Designing a nanobody against a DUF960 family protein from Agrilactobacillus

Target sequence: MSEPENIVSHAVAYATPHFFIQLLWTYIESLQLENVRPADIQYFSICQKHDLCTIQLDQQTPKVHFKWQIKLINDQLQLPENLVLVNQDQRHILCLPHEVAEYQDFN

Starting nanobody, numbered sequentially along the chain rather than by an antibody scheme: EVQLVESGGGLVQPGGSLRLSCVGSGRFSNNHFNGWYRQAPGQEPEFLARIVTYDATYYADSVKGRFTISRDLAKSTVYLQMDYLKPEDTAVYYCNAYDMSTKRRAWGQGTQVTVSS

Predicted structure:
């Protein structure tokens, strides 16, 4: 049984440091250990204050909220404040909020 | 297969503190998630805290603000600092390691924590 493919939109890849994208994927994997069923759409909120980065994940069905905190080596990183994960049978697509419609027609 | 050994459990007064340690037989890396769970008699195991890639952490609501997970990858050791302990924290505490590259989990044998006057 193959694992779903993790995909990043070009806009996210351009705007987001690679290590941070990998970190978000590890957070999603860690939710599997908590038996969280991913919704079709999951929302990341990212807030950086000094060296502390708070990352929140929200979904509605089932309703779930998670919060991770990390100390960043570079407290002046340019990070997107909002990202969206679109979950499909064979793919997980990390994109910007305004890109969601583009990926929902993808089969 | 990684073997895990917890230590630091014991009897402590309400309001007291304990620090648990979990040593792995192999090295932990940035590809490992390390976690702590507890189980009281007749209850299902309860997730407490996890430390993941780049030492990002998250906690169950029941222990947020009182418990702190940390780790030293060079020493293959995971810690759980427990402050403001309450009688309801009485349980066997287990550490867990998850290897992202192999998708395998390992569990320790547990260490008893008893909070009682």
């Amino acid at each position: 049984m193959s694992e779903p493919e993790n995909i990043v939109s070009h806009a996210v890849a351009y705007a987001t440091p690679h290590f941070f994208i990998q970190l978000l994927w590890t957070y999603i994997e860690s939710l599997q250990l908590e038996n969280v069923r991913p919704a079709d759409i999951q929302y990341f909120s990212i807030c950086q204050k000094h060296d502390l980065c708070t990352i929140q994940l929200d979904q509605q069905t089932p309703k779930v909220h998670f919060k991770w905190q990390i100390k960043l080596i570079n407290d002046q990183l340019q990070l997107p404040e909002n990202l969206v994960l679109v979950n499909q049978d064979q793919r997980h697509i990390l994109c910007l909020p305004h890109e969601v419609a583009e990926y929902q027609d993808f089969n | 297969e990684v073997q895990l050994v917890e230590s630091g459990g014991g009897l402590v007064q309400p309001g007291g503190s304990l620090r648990l340690s979990c040593v792995g037989s192999g090295r932990f890396s940035n590809n490992h998630f390390n976690g702590w769970y507890r189980q009281a008699p007749g209850q299902e195991p309860e997730f407490l805290a996890r430390i993941v890639t780049y030492d990002a952490t998250y906690y169950a609501d029941s222990v947020k603000g009182r418990f702190t997970i940390s780790r030293d990858l060079a020493k293959s050791t995971v810690y759980l600092q427990m402050d403001y302990l309450k009688p309801e924290d009485t349980a066997v505490y287990y550490c867990n390691a998850y290897d992202m590259s192999t998708k395998r989990r390992a569990w320790g044998q547990g260490t008893q924590v008893t909070v009682s006057s």

All structures and outcomes here are computed predictions, not measurements, and real binding may differ.

Step 1. The binder's Tyr54, in CDR2, was changed to Arg. The tyrosine had rested against Phe19 in a helix of the target. I'd call Tyr54 to Arg a heavy loser for predicted binding. The variant could not be placed reliably on the target, so there were no new contacts to examine. A flexible, charged side chain was probably a poor substitute for an aromatic ring beside a hydrophobic residue.

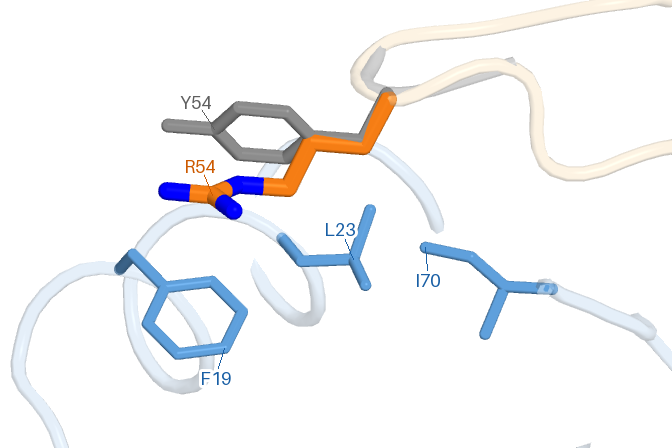
Tyr54 to Arg, superimposed on the parent's pose near target Phe19, Leu23 and Ile70, with the old side chain gray, the new one orange and target residues blue. In every panel, a dashed line is a polar contact in that particular model; the description keeps to bonds found in a majority of the models.

Step 2. The binder's Val52, a CDR2 residue in contact with target Tyr27, was changed to Leu. The resulting binder was predicted to bind about as avidly as the parent sequence, the best design so far, and the change was not kept. Leucine reached target Ser30 as well as Tyr27. Elsewhere, binder Tyr98 gained a hydrogen bond to target Gln32, while binder Phe33 lost touch with target Glu29. The longer side chain seemed to fit, with gains and losses roughly cancelling.

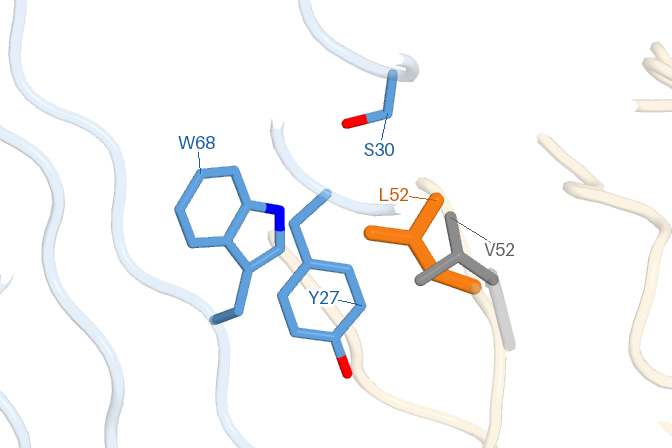
Val52 to Leu, with target Tyr27, Ser30 and Trp68.

Step 3. Two binder changes came together: Phe33 to Ser in CDR1 and Arg50 to Lys in CDR2. Phe33 had lain across the target's helical Thr26, Glu29 and Ser30, while Arg50 had touched target Leu33 and formed a salt bridge with Glu34. Predicted binding went down sharply, and no dependable binding pose emerged. Serine gave up the ring's broad surface, and lysine kept the charge but had less reach and fewer hydrogen-bond donors than arginine. Either could have contributed.

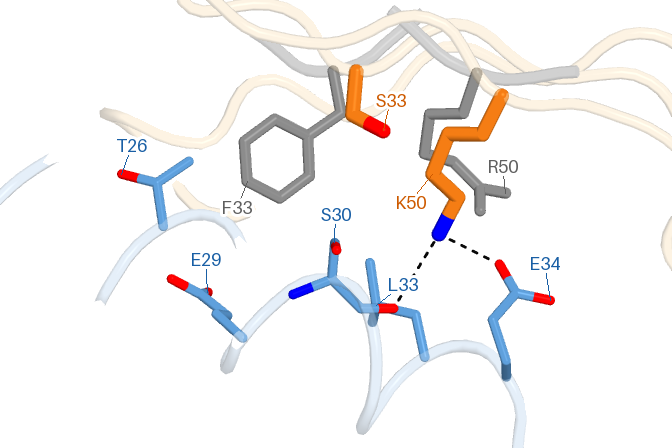
Phe33 to Ser and Arg50 to Lys, with target Thr26, Glu29, Ser30, Leu33 and Glu34.

Step 4. The binder changes were Tyr54 to Pro and, in CDR3, Tyr98 to Met. Tyr54 had touched target Phe19, and Tyr98 had packed against target Glu29 and Leu33 while hydrogen-bonding to Glu29. With this pair, the binder was expected to bind far less tightly. Its position on the target was uncertain. Proline may have distorted CDR2 besides removing a ring, and methionine could not supply the tyrosine's hydroxyl, but the two effects could not be separated.

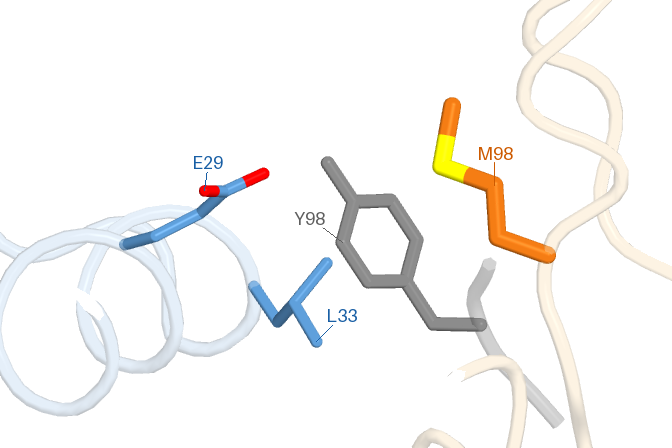
Tyr98 to Met, superimposed on the parent's pose, with target Glu29 and Leu33.

Step 5. The binder's Tyr98, the partner of target Glu29 and Leu33, was changed to His. I'd call Tyr98 to His a loser for predicted binding. No trustworthy arrangement of the complex was found. Histidine is aromatic and can donate a hydrogen bond, but it is shorter and more polar than tyrosine, so it may have been unable to reach the glutamate and cover the leucine at once.

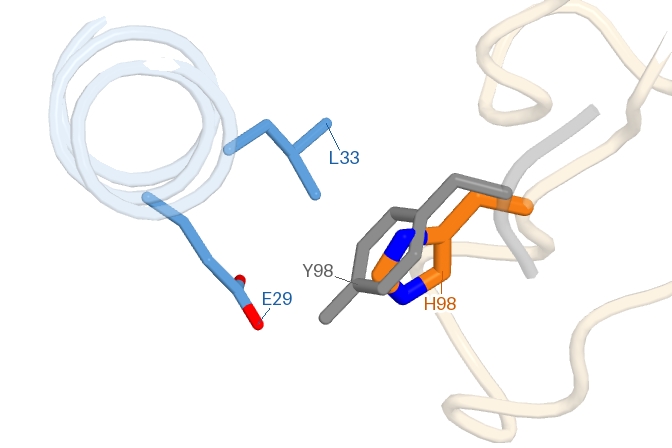
Tyr98 to His, with target Glu29 and Leu33.

Step 6. The binder's Tyr54, still beside target Phe19, was changed to Ser. This binder was expected to bind much less avidly than the parent sequence, and it had no well-defined pose. Serine retained a hydroxyl but not the ring. Since long, charged arginine and small, neutral serine had both fared badly, the likely need here was a broad hydrophobic surface.

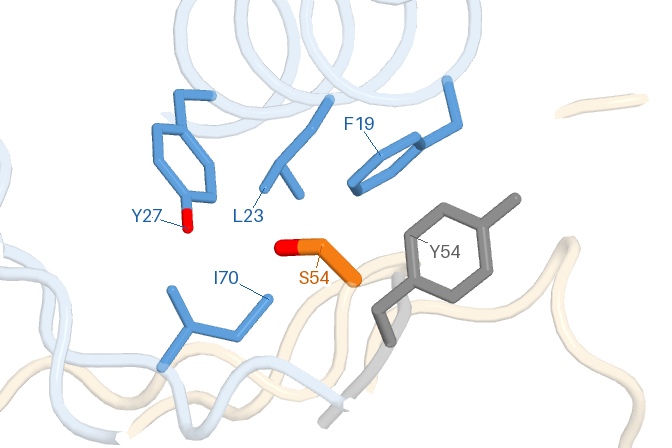
Tyr54 to Ser, superimposed on the parent's pose, with target Phe19, Leu23, Tyr27 and Ile70.

Step 7. The binder changes were Tyr58 to Arg in CDR2 and Met100 to Leu in CDR3. Tyr58 had contacted target Ser30, Glu34, Phe66 and Trp68, and Met100 had contacted target Thr26 and Glu29. Predicted binding went up, and this variant became the parent sequence. Arg58 still touched Glu34 and Phe66 and added a salt bridge to Glu34, while Leu100 kept the methionine's partners. Binder Phe33 traded target Glu29 for Leu33, binder Thr53 gained a backbone hydrogen bond to target Tyr27, and binder Tyr54 reached target Leu72. The binder's Phe47 and Arg50 lost their packing against target Glu34 and Leu33, respectively. The new charge pair, the less flexible leucine or the resettling of CDR2 could each have helped.

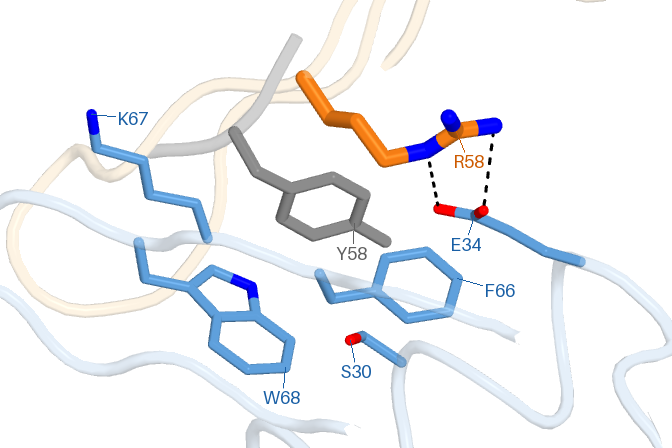
Tyr58 to Arg, with target Ser30, Glu34, Phe66, Lys67 and Trp68.

Step 8. The binder changes were Tyr54 to Arg and Tyr98 to Ile. Tyr54 now sat in a hydrophobic patch formed by target Phe19, Leu23, Ile70 and Leu72, and Tyr98 still engaged target Glu29 and Leu33. With these changes, the binder was expected to bind much less tightly. It could not be docked with any certainty. Arg54 alone had been very costly in step 1, probably because it brought charge to a nonpolar surface, so this result said little about Ile98.

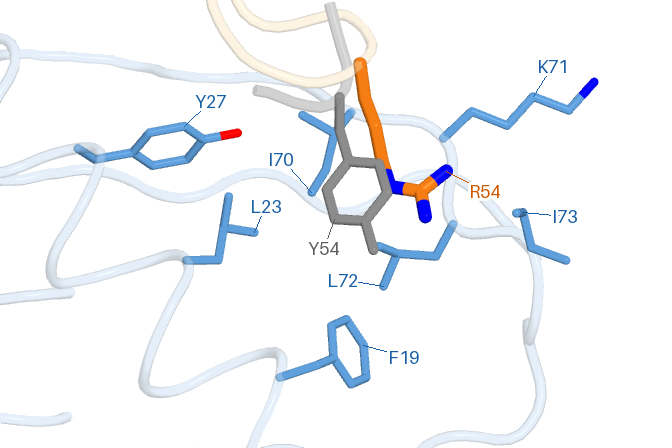
Tyr54 to Arg, superimposed on the parent's pose, with target Phe19, Leu23, Tyr27, Ile70, Lys71, Leu72 and Ile73.

Step 9. In the binder's CDR2, Ala56 was changed to Gly and Arg58 back to Tyr. Ala56 had touched Trp68 on a target strand, and Arg58 had contacted target Phe66 and paired with Glu34. I'd call this combination a loser for predicted binding. Gly56 only grazed target Tyr27, Gln69 and Ile70, and Tyr58 lay against Phe66 and Trp68 with no salt bridge. Binder Tyr54 slipped off target Leu72, although binder Phe47 regained target Glu34 and binder Arg50 and Arg105 met target Leu33. The missing methyl group, a looser loop or the returning tyrosine might have been responsible.

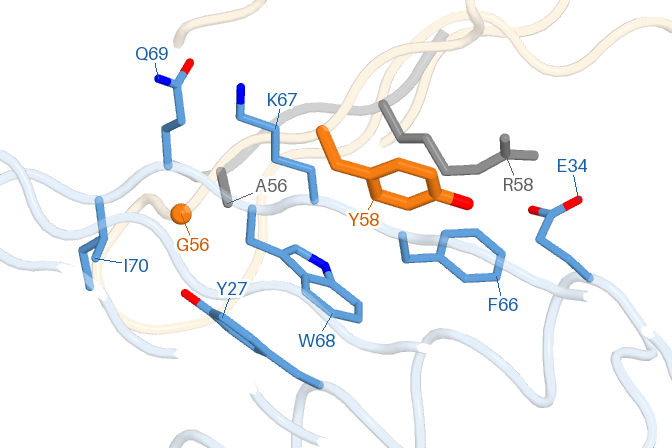
Ala56 to Gly and Arg58 to Tyr, with target Tyr27, Glu34, Phe66, Lys67, Trp68, Gln69 and Ile70.

Step 10. The binder changes were Thr53 to Asp and Tyr54 to Ser. Thr53 had touched target Leu23 and made a backbone hydrogen bond to Tyr27, and Tyr54 had covered the neighboring hydrophobic patch. This binder was predicted to bind far less avidly than the parent sequence, with no credible pose. Aspartate may have been unwelcome next to a leucine, but Ser54 had already caused a large drop by itself in step 6.

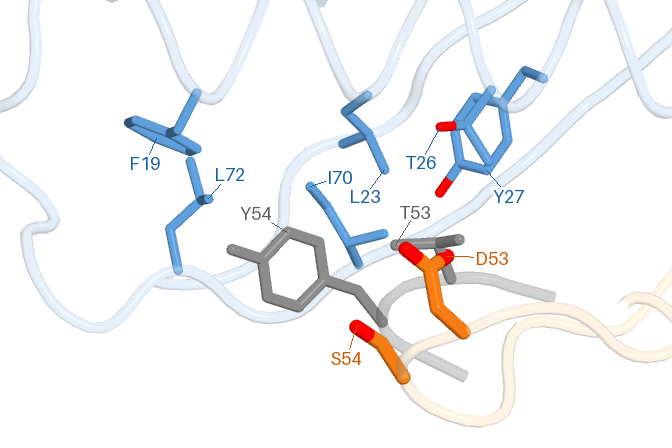
Thr53 to Asp and Tyr54 to Ser, with target Phe19, Leu23, Thr26, Tyr27, Ile70 and Leu72.

Step 11. The binder's Arg58, which touched target Phe66 and formed a salt bridge with Glu34, was changed to Gln. Predicted binding stayed about where it was, and the parent sequence was retained. Gln58 hydrogen-bonded to target Ser30 instead. Target Glu34 picked up a hydrogen bond from Tyr37 and a contact from Phe47, both in the binder's framework, while binder Tyr54 lost target Leu72. The salt bridge from position 58 thus appeared replaceable.

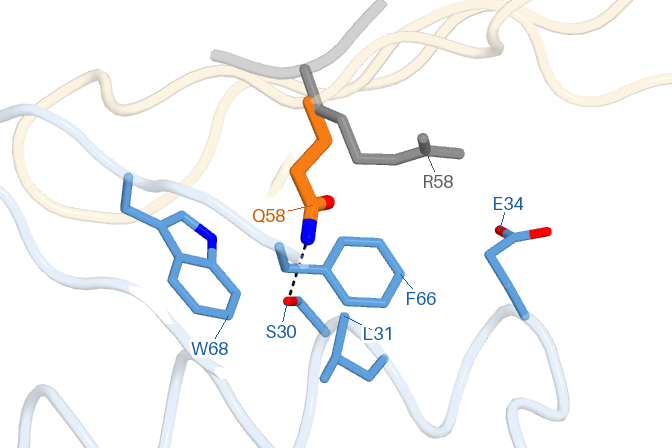
Arg58 to Gln, with target Ser30, Leu31, Glu34, Phe66 and Trp68.

Step 12. The binder changes were Arg58 to Val and, in CDR3, Arg105 to Gln. Arg58 had engaged target Glu34 and Phe66, whereas Arg105 had only brushed target Leu33. With this pair, the binder was expected to bind more tightly, and it became the parent sequence. Val58 kept the Phe66 contact, and Gln105 remained at the fringe of Leu33. Binder Phe47 and Arg50 again packed against target Glu34 and Leu33, respectively. A compact residue at 58 may have let those neighbors settle, but the same contacts had returned in step 9 without a gain, and neither change was tested alone.

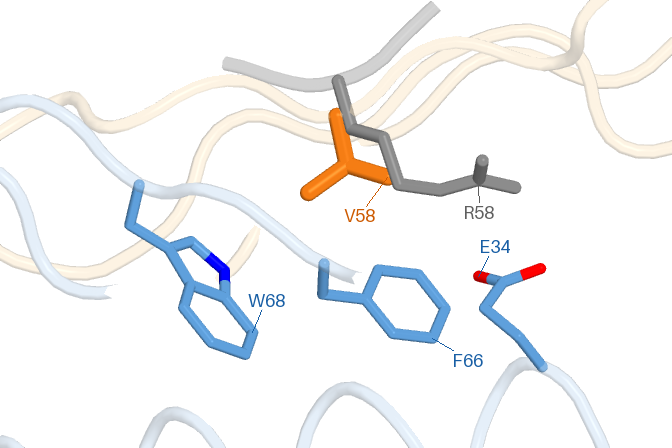
Arg58 to Val, with target Glu34, Phe66 and Trp68.

Step 13. In the binder's CDR3, Tyr98 and Leu100 were both changed to Phe. Tyr98 had hydrogen-bonded to target Glu29 and packed against it and Leu33, while Leu100 had touched target Thr26 and Glu29. I'd call the pair a heavy loser for predicted binding. The placement of the binder became unreliable. Phe98 lacked the hydroxyl for the glutamate, and Phe100 may have been too bulky against the helix. Either explanation remained possible.

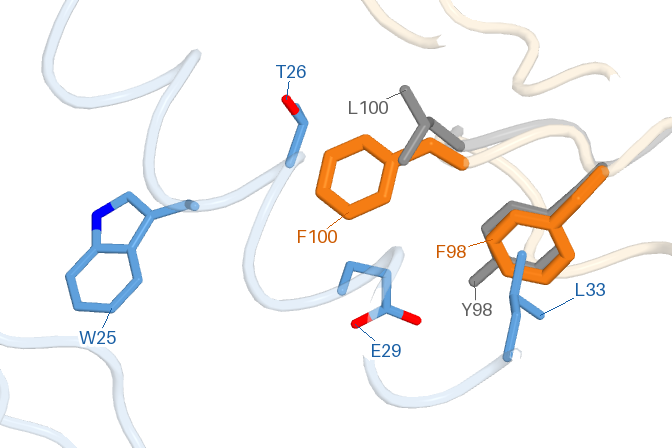
Tyr98 to Phe and Leu100 to Phe, with target Trp25, Thr26, Glu29 and Leu33.

Step 14. The binder's Ala56 and Tyr98 were both changed to Pro. Ala56 had nestled against target Tyr27 and Trp68, and Tyr98 against target Glu29 and Leu33. This binder was expected to bind much less avidly than the parent sequence, and no convincing complex formed in the prediction. Proline restricts the backbone and removes its amide hydrogen, so it could have disturbed either loop, quite apart from the loss of the tyrosine's contacts.

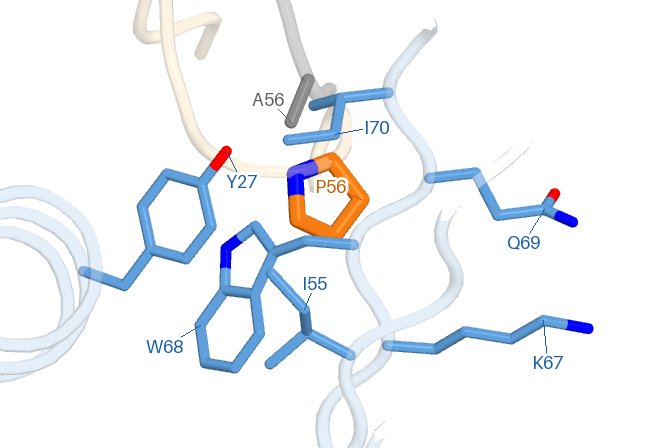
Ala56 to Pro, superimposed on the parent's pose, with target Tyr27, Ile55, Lys67, Trp68, Gln69 and Ile70.

Step 15. The binder's Val52, in contact with target Tyr27, was again changed to Leu, now alongside Val58, Leu100 and Gln105. Predicted binding went up, and the variant became the parent sequence. Leu52 touched target Tyr27, Ser30 and Trp68, spanning helix and strand, while binder Val58 let go of target Phe66. The same change had been neutral in step 2, where it did not gain Trp68. Perhaps replacing Tyr58, which had then lain against that tryptophan, left room for leucine to fill.

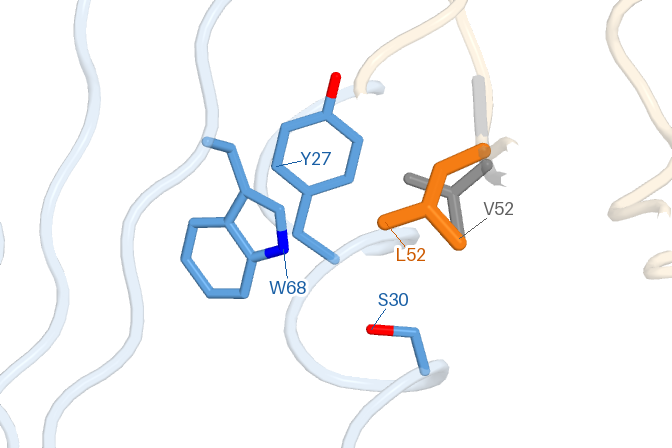
Val52 to Leu, with target Tyr27, Ser30 and Trp68.

Step 16. The binder's Lys103, in CDR3, was changed to Tyr. The lysine had lain against target Glu29 and formed a salt bridge with it. With Lys103 to Tyr, the binder was expected to bind less tightly. It adopted a different pose, in which Tyr103 contacted target His65, Phe66 and Lys67 and hydrogen-bonded to the His65 backbone. The charge pair had probably helped hold CDR3 on the helix, and the new contacts did not appear to make up for it.

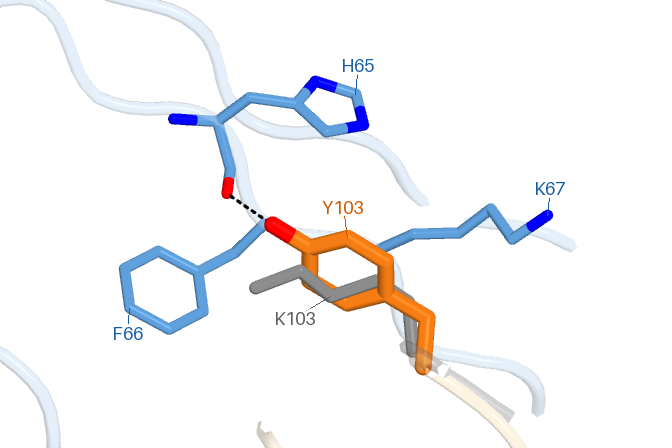
Lys103 to Tyr, with the parent binder superimposed on the variant's pose, near target His65, Phe66 and Lys67.

Step 17. The binder's Phe33, which covered target Thr26, Ser30 and Leu33, was changed to Val. I'd call Phe33 to Val a heavy loser for predicted binding. Valine reached only Leu33. Binder Leu100 gained target Ser30, but binder Leu52 lost it, and binder Tyr98 no longer packed against target Glu29. Hydrophobicity alone seemed insufficient: the large ring probably both spanned the helix and supported its neighbors. This also fitted the drop with Ser33 in step 3.

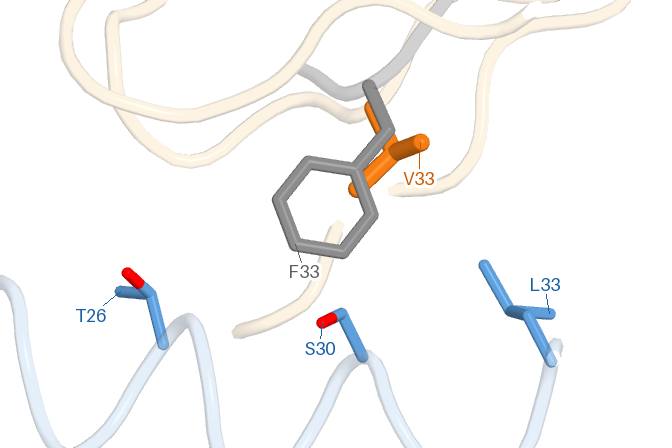
Phe33 to Val, with target Thr26, Ser30 and Leu33.

The best design overall came from step 15 and carried Val52 to Leu, Tyr58 to Val, Met100 to Leu and Arg105 to Gln. It was predicted to bind far better than the starting nanobody, with a confidently modelled interface.

Final sequence: EVQLVESGGGLVQPGGSLRLSCVGSGRFSNNHFNGWYRQAPGQEPEFLARILTYDATVYADSVKGRFTISRDLAKSTVYLQMDYLKPEDTAVYYCNAYDLSTKRQAWGQGTQVTVSS

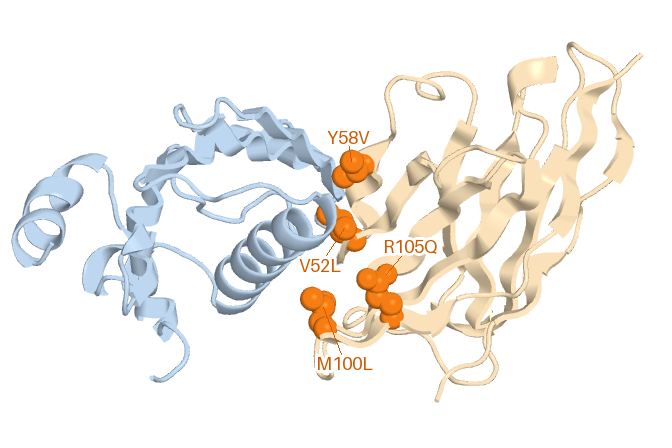
The whole final complex, with the target pale blue, the binder pale orange and the side chains that differ from the start as orange spheres.

For this target, the predictions favored a binder that covered the helical surface from Phe19 to Glu34 and reached the strand at Trp68 and Ile70. Aromatic binder residues carried much of the interface: Phe33 across target Thr26, Ser30 and Leu33, Tyr54 on target Phe19, Leu23 and Ile70, and Tyr98 against target Leu33 with a hydrogen bond to Glu29. Positive charges suited the target's glutamates, with binder Lys103 paired to Glu29 and binder Arg50 to Glu34, although Arg50 was never changed alone.

Around these, the favored binder had aliphatic side chains: Leu52 and Ala56 against target Tyr27 and Trp68, and Leu100 against target Thr26 and Glu29. Its Thr53 supplied hydrogen bonds to target Thr26 and Tyr27. Binder position 58 was more permissive and needed no charge. The predictions argued against shrinking the binder's Phe33, putting a charged or small polar residue at 54, replacing Tyr98 or giving up the charge at 103. Glycine or proline in the binding loops also fared poorly, though only ever in combination with other changes.